Side-chain replacements in a minibinder against an RES domain-containing protein

The target is an RES domain-containing protein from Alphaproteobacteria.

Target sequence: MTFDAAILRELAVGIDVPGYLRIIEARRRATPMGVGHGKTRFSSATNAFTVLYAAQDLPTAIAEKVIRDRFQGKQARVLLGADLDELVVTNLIALKPLKLLDLRTSGASRLGVPTDAIRGRAQKAGRRFSQQLYDATDFDGVVYMSRITNAECVAIYDRAAEVKLDPRCPVEDLTRLADLIPALTSLNVQLRH

Starting binder: MTVLEEAIRLYEEEKRKGGNQLVLNGLERVIEAYENGESEETDEQFLRQVKVIIERADERRRQ

Folding the sequences together gives this model.
Amino acid sequence: MTFDAAILRELAVGIDVPGYLRIIEARRRATPMGVGHGKTRFSSATNAFTVLYAAQDLPTAIAEKVIRDRFQGKQARVLLGADLDELVVTNLIALKPLKLLDLRTSGASRLGVPTDAIRGRAQKAGRRFSQQLYDATDFDGVVYMSRITNAECVAIYDRAAEVKLDPRCPVEDLTRLADLIPALTSLNVQLRH
Amino acid sequence: MTVLEEAIRLYEEEKRKGGNQLVLNGLERVIEAYENGESEETDEQFLRQVKVIIERADERRRQ
Repeated sequence: MTFDAAILRELAVGIDVPGYLRIIEARRRATPMGVGHGKTRFSSATNAFTVLYAAQDLPTAIAEKVIRDRFQGKQARVLLGADLDELVVTNLIALKPLKLLDLRTSGASRLGVPTDAIRGRAQKAGRRFSQQLYDATDFDGVVYMSRITNAECVAIYDRAAEVKLDPRCPVEDLTRLADLIPALTSLNVQLRH
Repeated sequence: MTVLEEAIRLYEEEKRKGGNQLVLNGLERVIEAYENGESEETDEQFLRQVKVIIERADERRRQ
């Protein structure tokens, strides 16, 4: 697929991502910017690169990492304390602005990318788009809206994360954050022990 | 004001406000690095980002 260069230029935004949050397994606390290969919406279709995900705020980070589609088709919206015990939160710190493709509004449509690639439940189209973006451009990743909270999220390619993000990003246990309960409340999620 | 002095000032002010634990942890890392002789050329950018995080948190509290 060949992207329209003029549209790419119009959709390029420089973002420092201050205050963006990433939730990781506690066992990775020493390397908060480390990512393994995974099967996610913007991951490589061929395992050629890794993607770091972060969210604009704590409710969105929880929604994207912990909840995802867990409550789909269920009446009760309950998390157990054990679901959160092995998770830590980090703030992203950008040393340089990230050049992100802006997919928050009409960007995907203007590039001729199906909305399903960006917001659909089936992630294969998203991976195909992401692979093409990675291979054909020098974008550092994408900024998009969460399907769950409709707040901002970023997906940052390893080539950018390795040189533009500070590896010293602050880390803390998710369960020790004062904002945890308000965040769960805003998601209409009960925490049970 | 040096990087270390500014990091300490931000730390003490944020702690006094009952502030963001992630911010406090980040500032502690910079302070500890300086005390261990491990300062980085990027520390000024790190502090600028921390200031933005604090400012956004303060703005949310005013709303």

All structures and binding outcomes here are predictions from a modelled interface, not measurements.

1. Changing the binder from L to M at position 22 and F to K at position 46 probably lowers affinity, according to the model. Binder L22, on helix 2, rests against target V89, P170, V171 and E172, and binder F46, on helix 3, against target I93. The variant cannot be placed reliably. Lysine may suit that nonpolar contact poorly, but either replacement could be responsible. The start remains the working design.

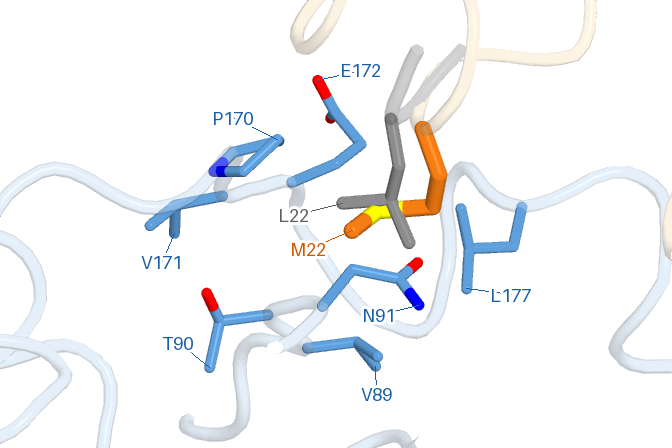
L to M at position 22, with the old side chain gray, the new one orange, and target residues including V89, P170 and V171 blue. These views use one predicted model apiece and draw its polar contacts as dashes; the text follows the consensus of the predictions, so the two can differ.

2. With N to Q at position 25, E to K at position 38 and T to D at position 42, predicted affinity goes down. Binder N25 hydrogen-bonds to target E172 and the V171 backbone, binder T42 touches target L95, and binder E38 lies in a loop without steady contact. No dependable complex emerges to explain the loss, and the set is dropped.

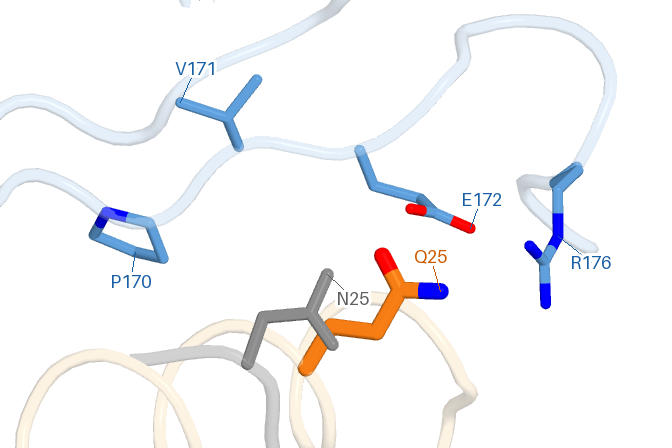
N to Q at position 25, overlaid on the earlier pose, near target V171 and E172.

3. After N to D at position 25 and R to M at position 29, modelled binding moves downward. Aspartate would bring a negative charge near target E172, while methionine cannot donate the hydrogen bonds that binder R29 makes to the target backbone at R168 and C169. Either could hurt, though the variant's placement is uncertain. Neither is kept.

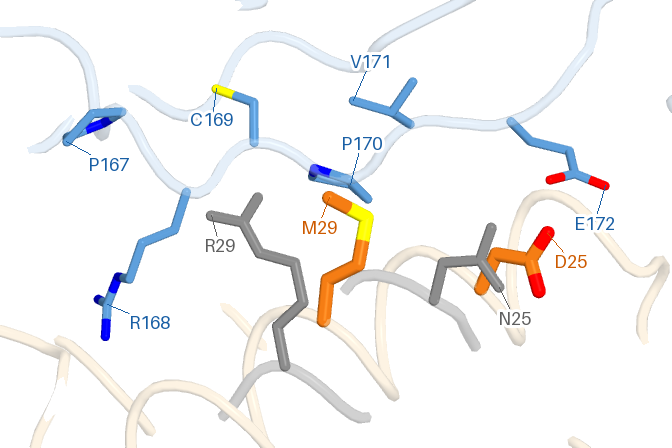
N to D at position 25 and R to M at position 29, overlaid on the earlier pose, near target R168, C169 and E172.

4. The variant with R to E at position 29, T to E at position 42 and Q to F at position 49 is predicted to bind worse than the working design. Its geometry is unresolved, but glutamate cannot supply binder R29's hydrogen bonds either, and phenylalanine may crowd the spot where binder Q49 meets target I93. All are discarded.

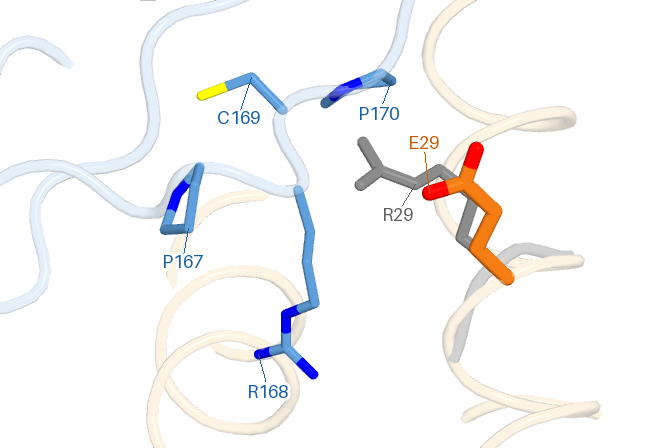
R to E at position 29, overlaid on the earlier pose, near target R168 and C169.

5. Introducing T to D at position 42 and I to M at position 53 is expected to tighten binding. Binder D42 keeps the contact with target L95. Binder I53 lies against target G19 and N91, and methionine retains N91. New contacts join binder F46 to target R168, binder Q49 to target P18 and binder R56 to target G19. Flexible methionine may help helix 3 settle, although its effect is not isolated. Both replacements enter the working design.

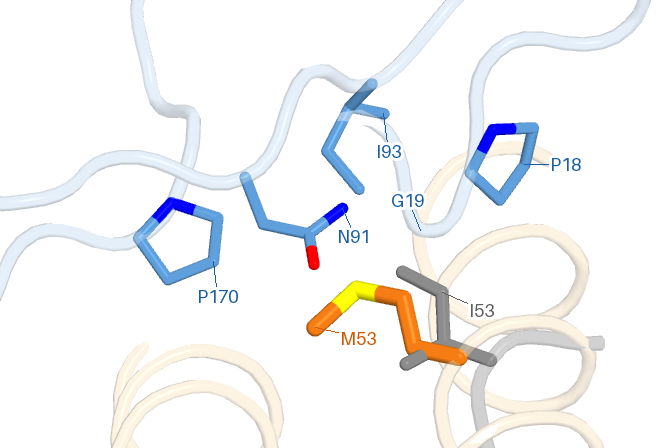
I to M at position 53, near target G19, N91 and I93.

6. In the model, E to D at position 40, M to N at position 53 and R to W at position 56 probably lower affinity sharply. Binder E40 only grazes target R168, so the likelier costs are losing binder M53's packing against target N91 and binder R56's hydrogen bonds to the target backbone at P18 and Q56. No reliable structure confirms this, and the working design stands.

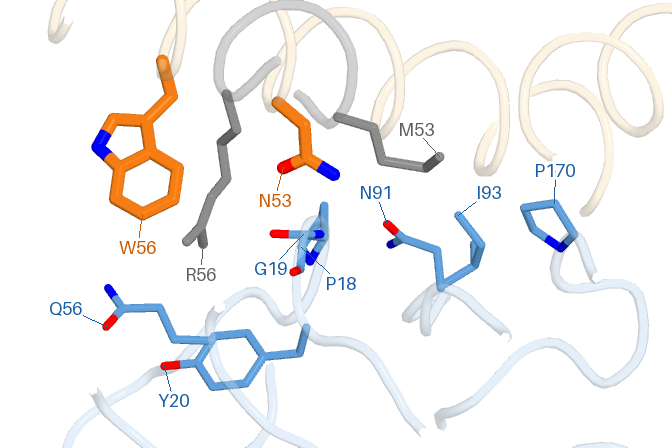
M to N at position 53 and R to W at position 56, overlaid on the earlier pose, near target P18, G19 and N91.

7. Under N to Q at position 25, Q to A at position 49 and V to I at position 52, computed affinity rises greatly. Binder Q25 keeps the bond to the target V171 backbone and exchanges the one to target E172 for packing against P170. Binder A49 gives up a bond to the target A94 backbone but still touches P18 and I93. Binder I52 reaches target D16 as well as P18, and binder Q21 shifts from target E172 to R176 and L177. A small side chain beside a larger hydrophobic one may fit better around target P18. All three are carried forward.

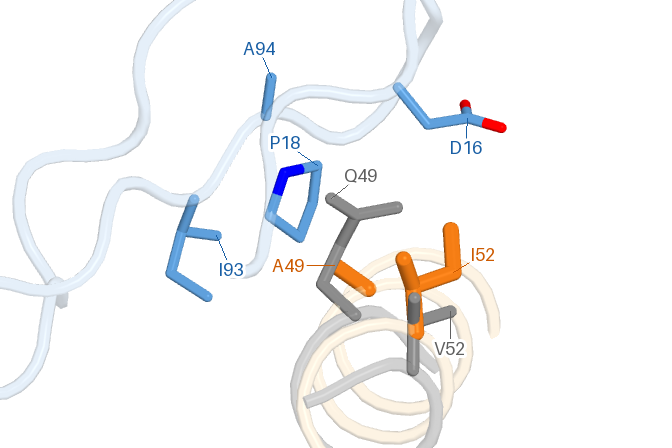
Q to A at position 49 and V to I at position 52, near target D16, P18 and I93.

8. With R to L at position 56, modelled binding falls far below that of the working design. Binder R56 hydrogen-bonds to the target backbone at D16 and P18 and lies along G19 and Y20. The variant has no trustworthy placement, plausibly because leucine lacks both the reach and the donors to engage backbone carbonyls. Arginine stays.

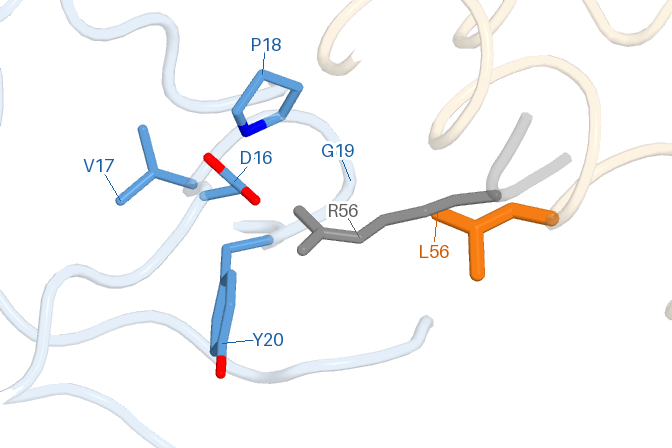
R to L at position 56, near target D16, P18 and Y20.

9. The variant with Q to M at position 25 and I to T at position 52 is a much worse binder by prediction. Binder M25 touches target P170 and V171 without the backbone hydrogen bond, while the smaller, polar binder T52 loses target D16 and scarcely reaches P18. The binder shifts, and its L22 leaves target P170. Either replacement could drive this, and neither is retained.

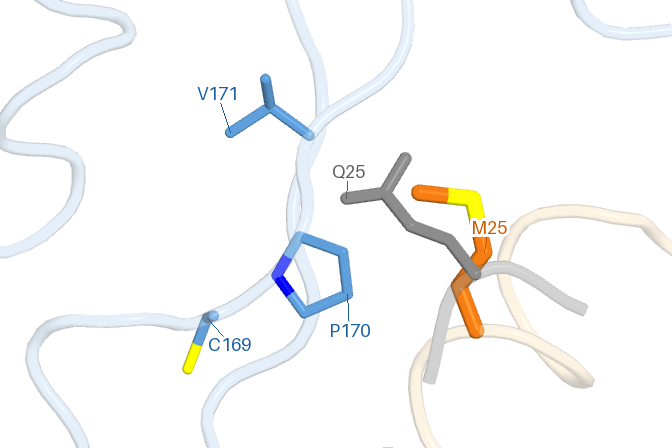
Q to M at position 25, near target P170 and V171.

10. Changing L to Q at position 22 is expected to make binding far weaker. Binder L22 covers target V89, N91, P170 and V171. The variant's position is uncertain, but an amide would probably be costly to bury on this largely nonpolar patch. Leucine is kept.

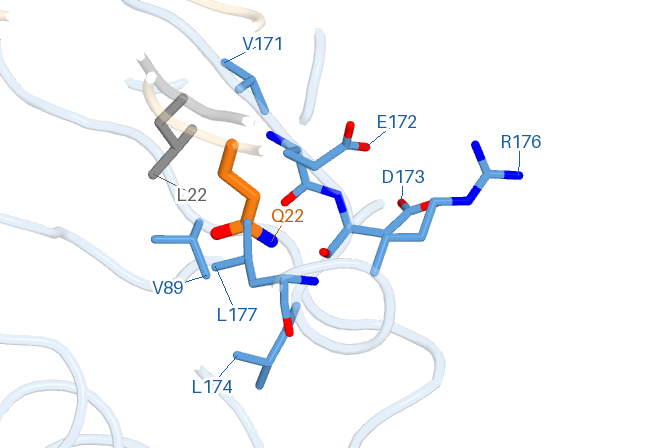
L to Q at position 22, overlaid on the earlier pose, near target V89, V171 and L177.

11. By the model, G to A at position 26 probably boosts affinity. Binder G26 hardly reaches target P170, whereas alanine sits against it. The added methyl likely fills a small gap, and alanine's greater helix propensity may also steady helix 2. This step updates the working design.

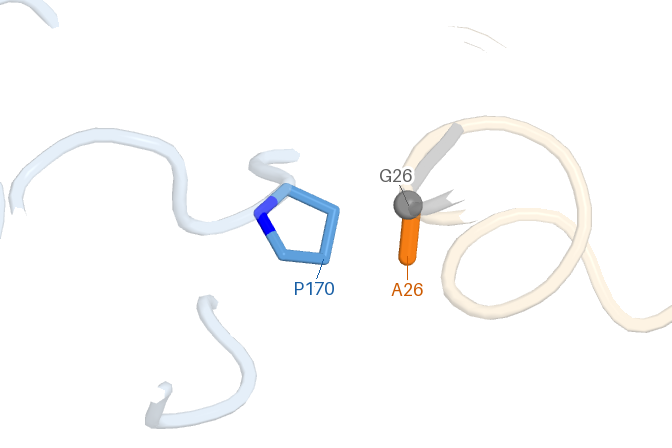
G to A at position 26, beside target P170.

12. Under M to Y at position 53, predicted affinity drops steeply. Binder M53 now nestles among target P18, G19, N91, I93 and P170. Tyrosine keeps target P18 and I93 and hydrogen-bonds to the L92 backbone, but the binder moves, taking its L22 off target P170 and V171 and bringing its R29 near the like-charged target R168. The rigid ring seems too bulky here, and methionine stays.

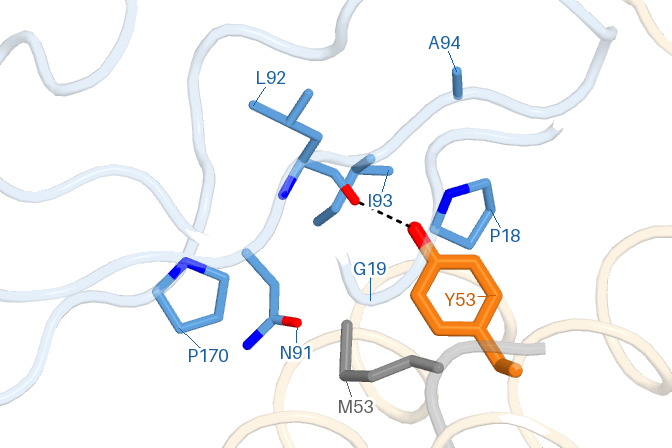
M to Y at position 53, near target P18, L92 and I93.

13. After Q to N at position 25, modelled binding moves neither up nor down appreciably. Both amides bond to the target V171 backbone. Asparagine regains the bond to target E172, perhaps offsetting the lost packing against target P170 and the hydrogen bonds lost by binder Q21 and R29. This reversal suggests that the gain in step 7 comes mainly from positions 49 and 52. The working design keeps Q25.

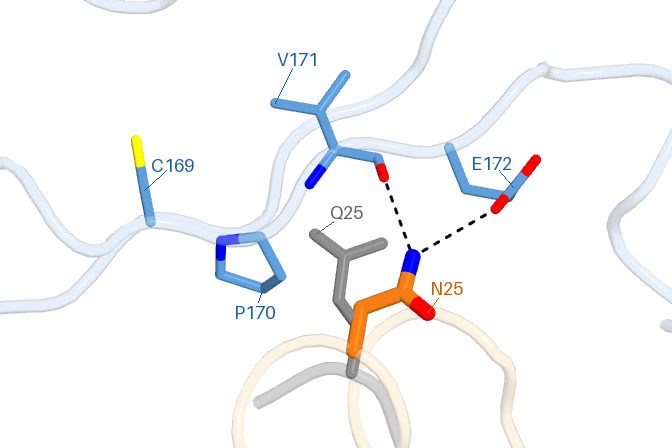
Q to N at position 25, near target P170, V171 and E172.

14. The variant with M to T at position 53 is predicted to bind far worse than the working design. Threonine hydrogen-bonds to target N91 and the G19 backbone but no longer reaches target P18, I93 or P170. As with tyrosine, new polar bonds apparently cannot repay lost hydrophobic packing, and the replacement is discarded.

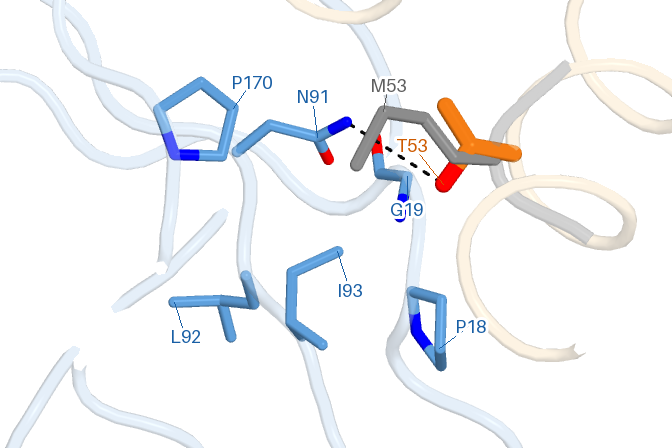
M to T at position 53, near target G19, N91 and I93.

15. Introducing L to V at position 22 and R to N at position 60 is expected to weaken binding greatly. Binder L22 spans target V89, P170, V171, E172 and L177, of which the shorter valine retains only P170. Binder R60 leans on target D57, which asparagine merely brushes. The lost leucine packing looks the larger cost, though this step does not separate them. Both are dropped.

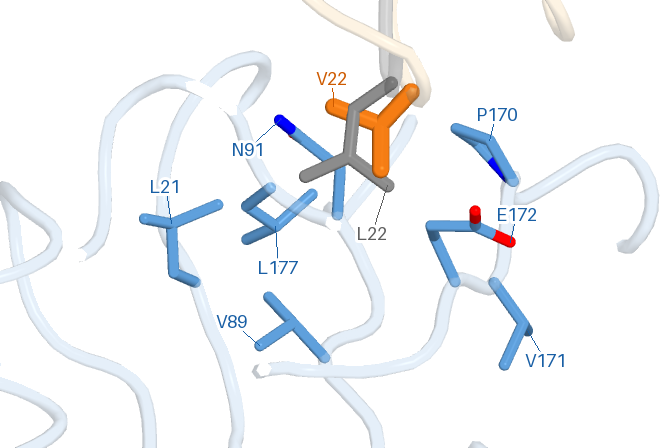
L to V at position 22, near target V89, P170 and L177.

16. According to the model, A to F at position 49 probably lowers affinity severely. Binder A49 sits against target P18, and no credible arrangement is found with phenylalanine. Together with step 4, this suggests there is too little room for an aromatic ring. Alanine remains.

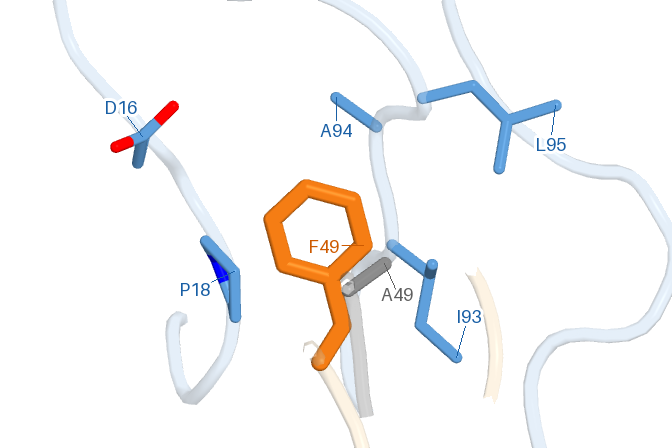
A to F at position 49, near target P18, I93 and A94.

17. With Q to F at position 45 and R to S at position 56, computed affinity goes down sharply. Binder F45 preserves the contact with target L95, but binder S56 is too short to keep the bonds to the target backbone at D16 and P18. Binder D42 also loses its salt bridge to target R168. Step 8 makes the missing arginine the likelier cause, and neither replacement is kept.

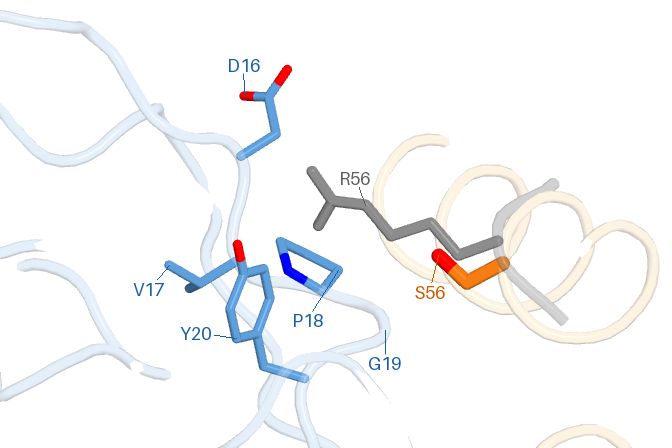
R to S at position 56, near target D16, P18 and Y20.

The best design overall is the one from step 11, predicted to bind far better than the start. Its new residues are Q25, A26, D42, A49, I52 and M53.

Final binder: MTVLEEAIRLYEEEKRKGGNQLVLQALERVIEAYENGESEEDDEQFLRAVKIMIERADERRRQ

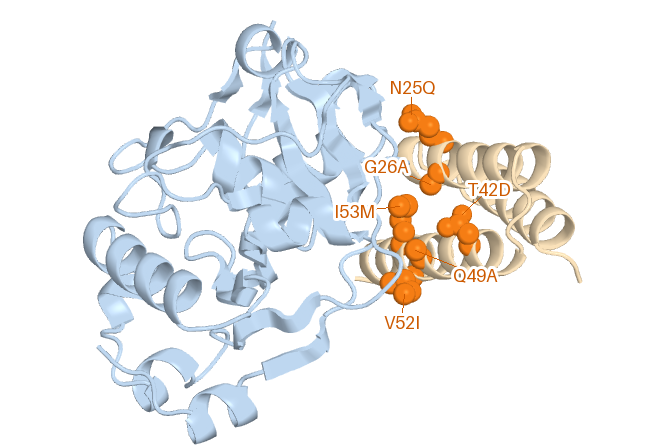
The final complex, with the target pale blue, the binder pale orange and side chains that differ from the start as orange spheres.

The predictions favor an interface carried by binder positions 22, 53 and 56. Leucine at 22 covers the patch around target V89, P170 and V171, flexible methionine at 53 fits among target P18, N91 and I93, and arginine at 56 bonds to the target backbone at D16 and P18. Around these, they favor alanine at binder positions 26 and 49, facing target P170 and P18 respectively, and either amide at binder position 25 for the target V171 backbone. Binder R29 and D42, near target R168, and binder I52, over target P18, also appear useful, though they are tested only in combinations. The predictions disfavor a polar or shorter side chain at 22, an aromatic ring at 49 or 53, a small polar residue at 53, and loss of the arginine at 56.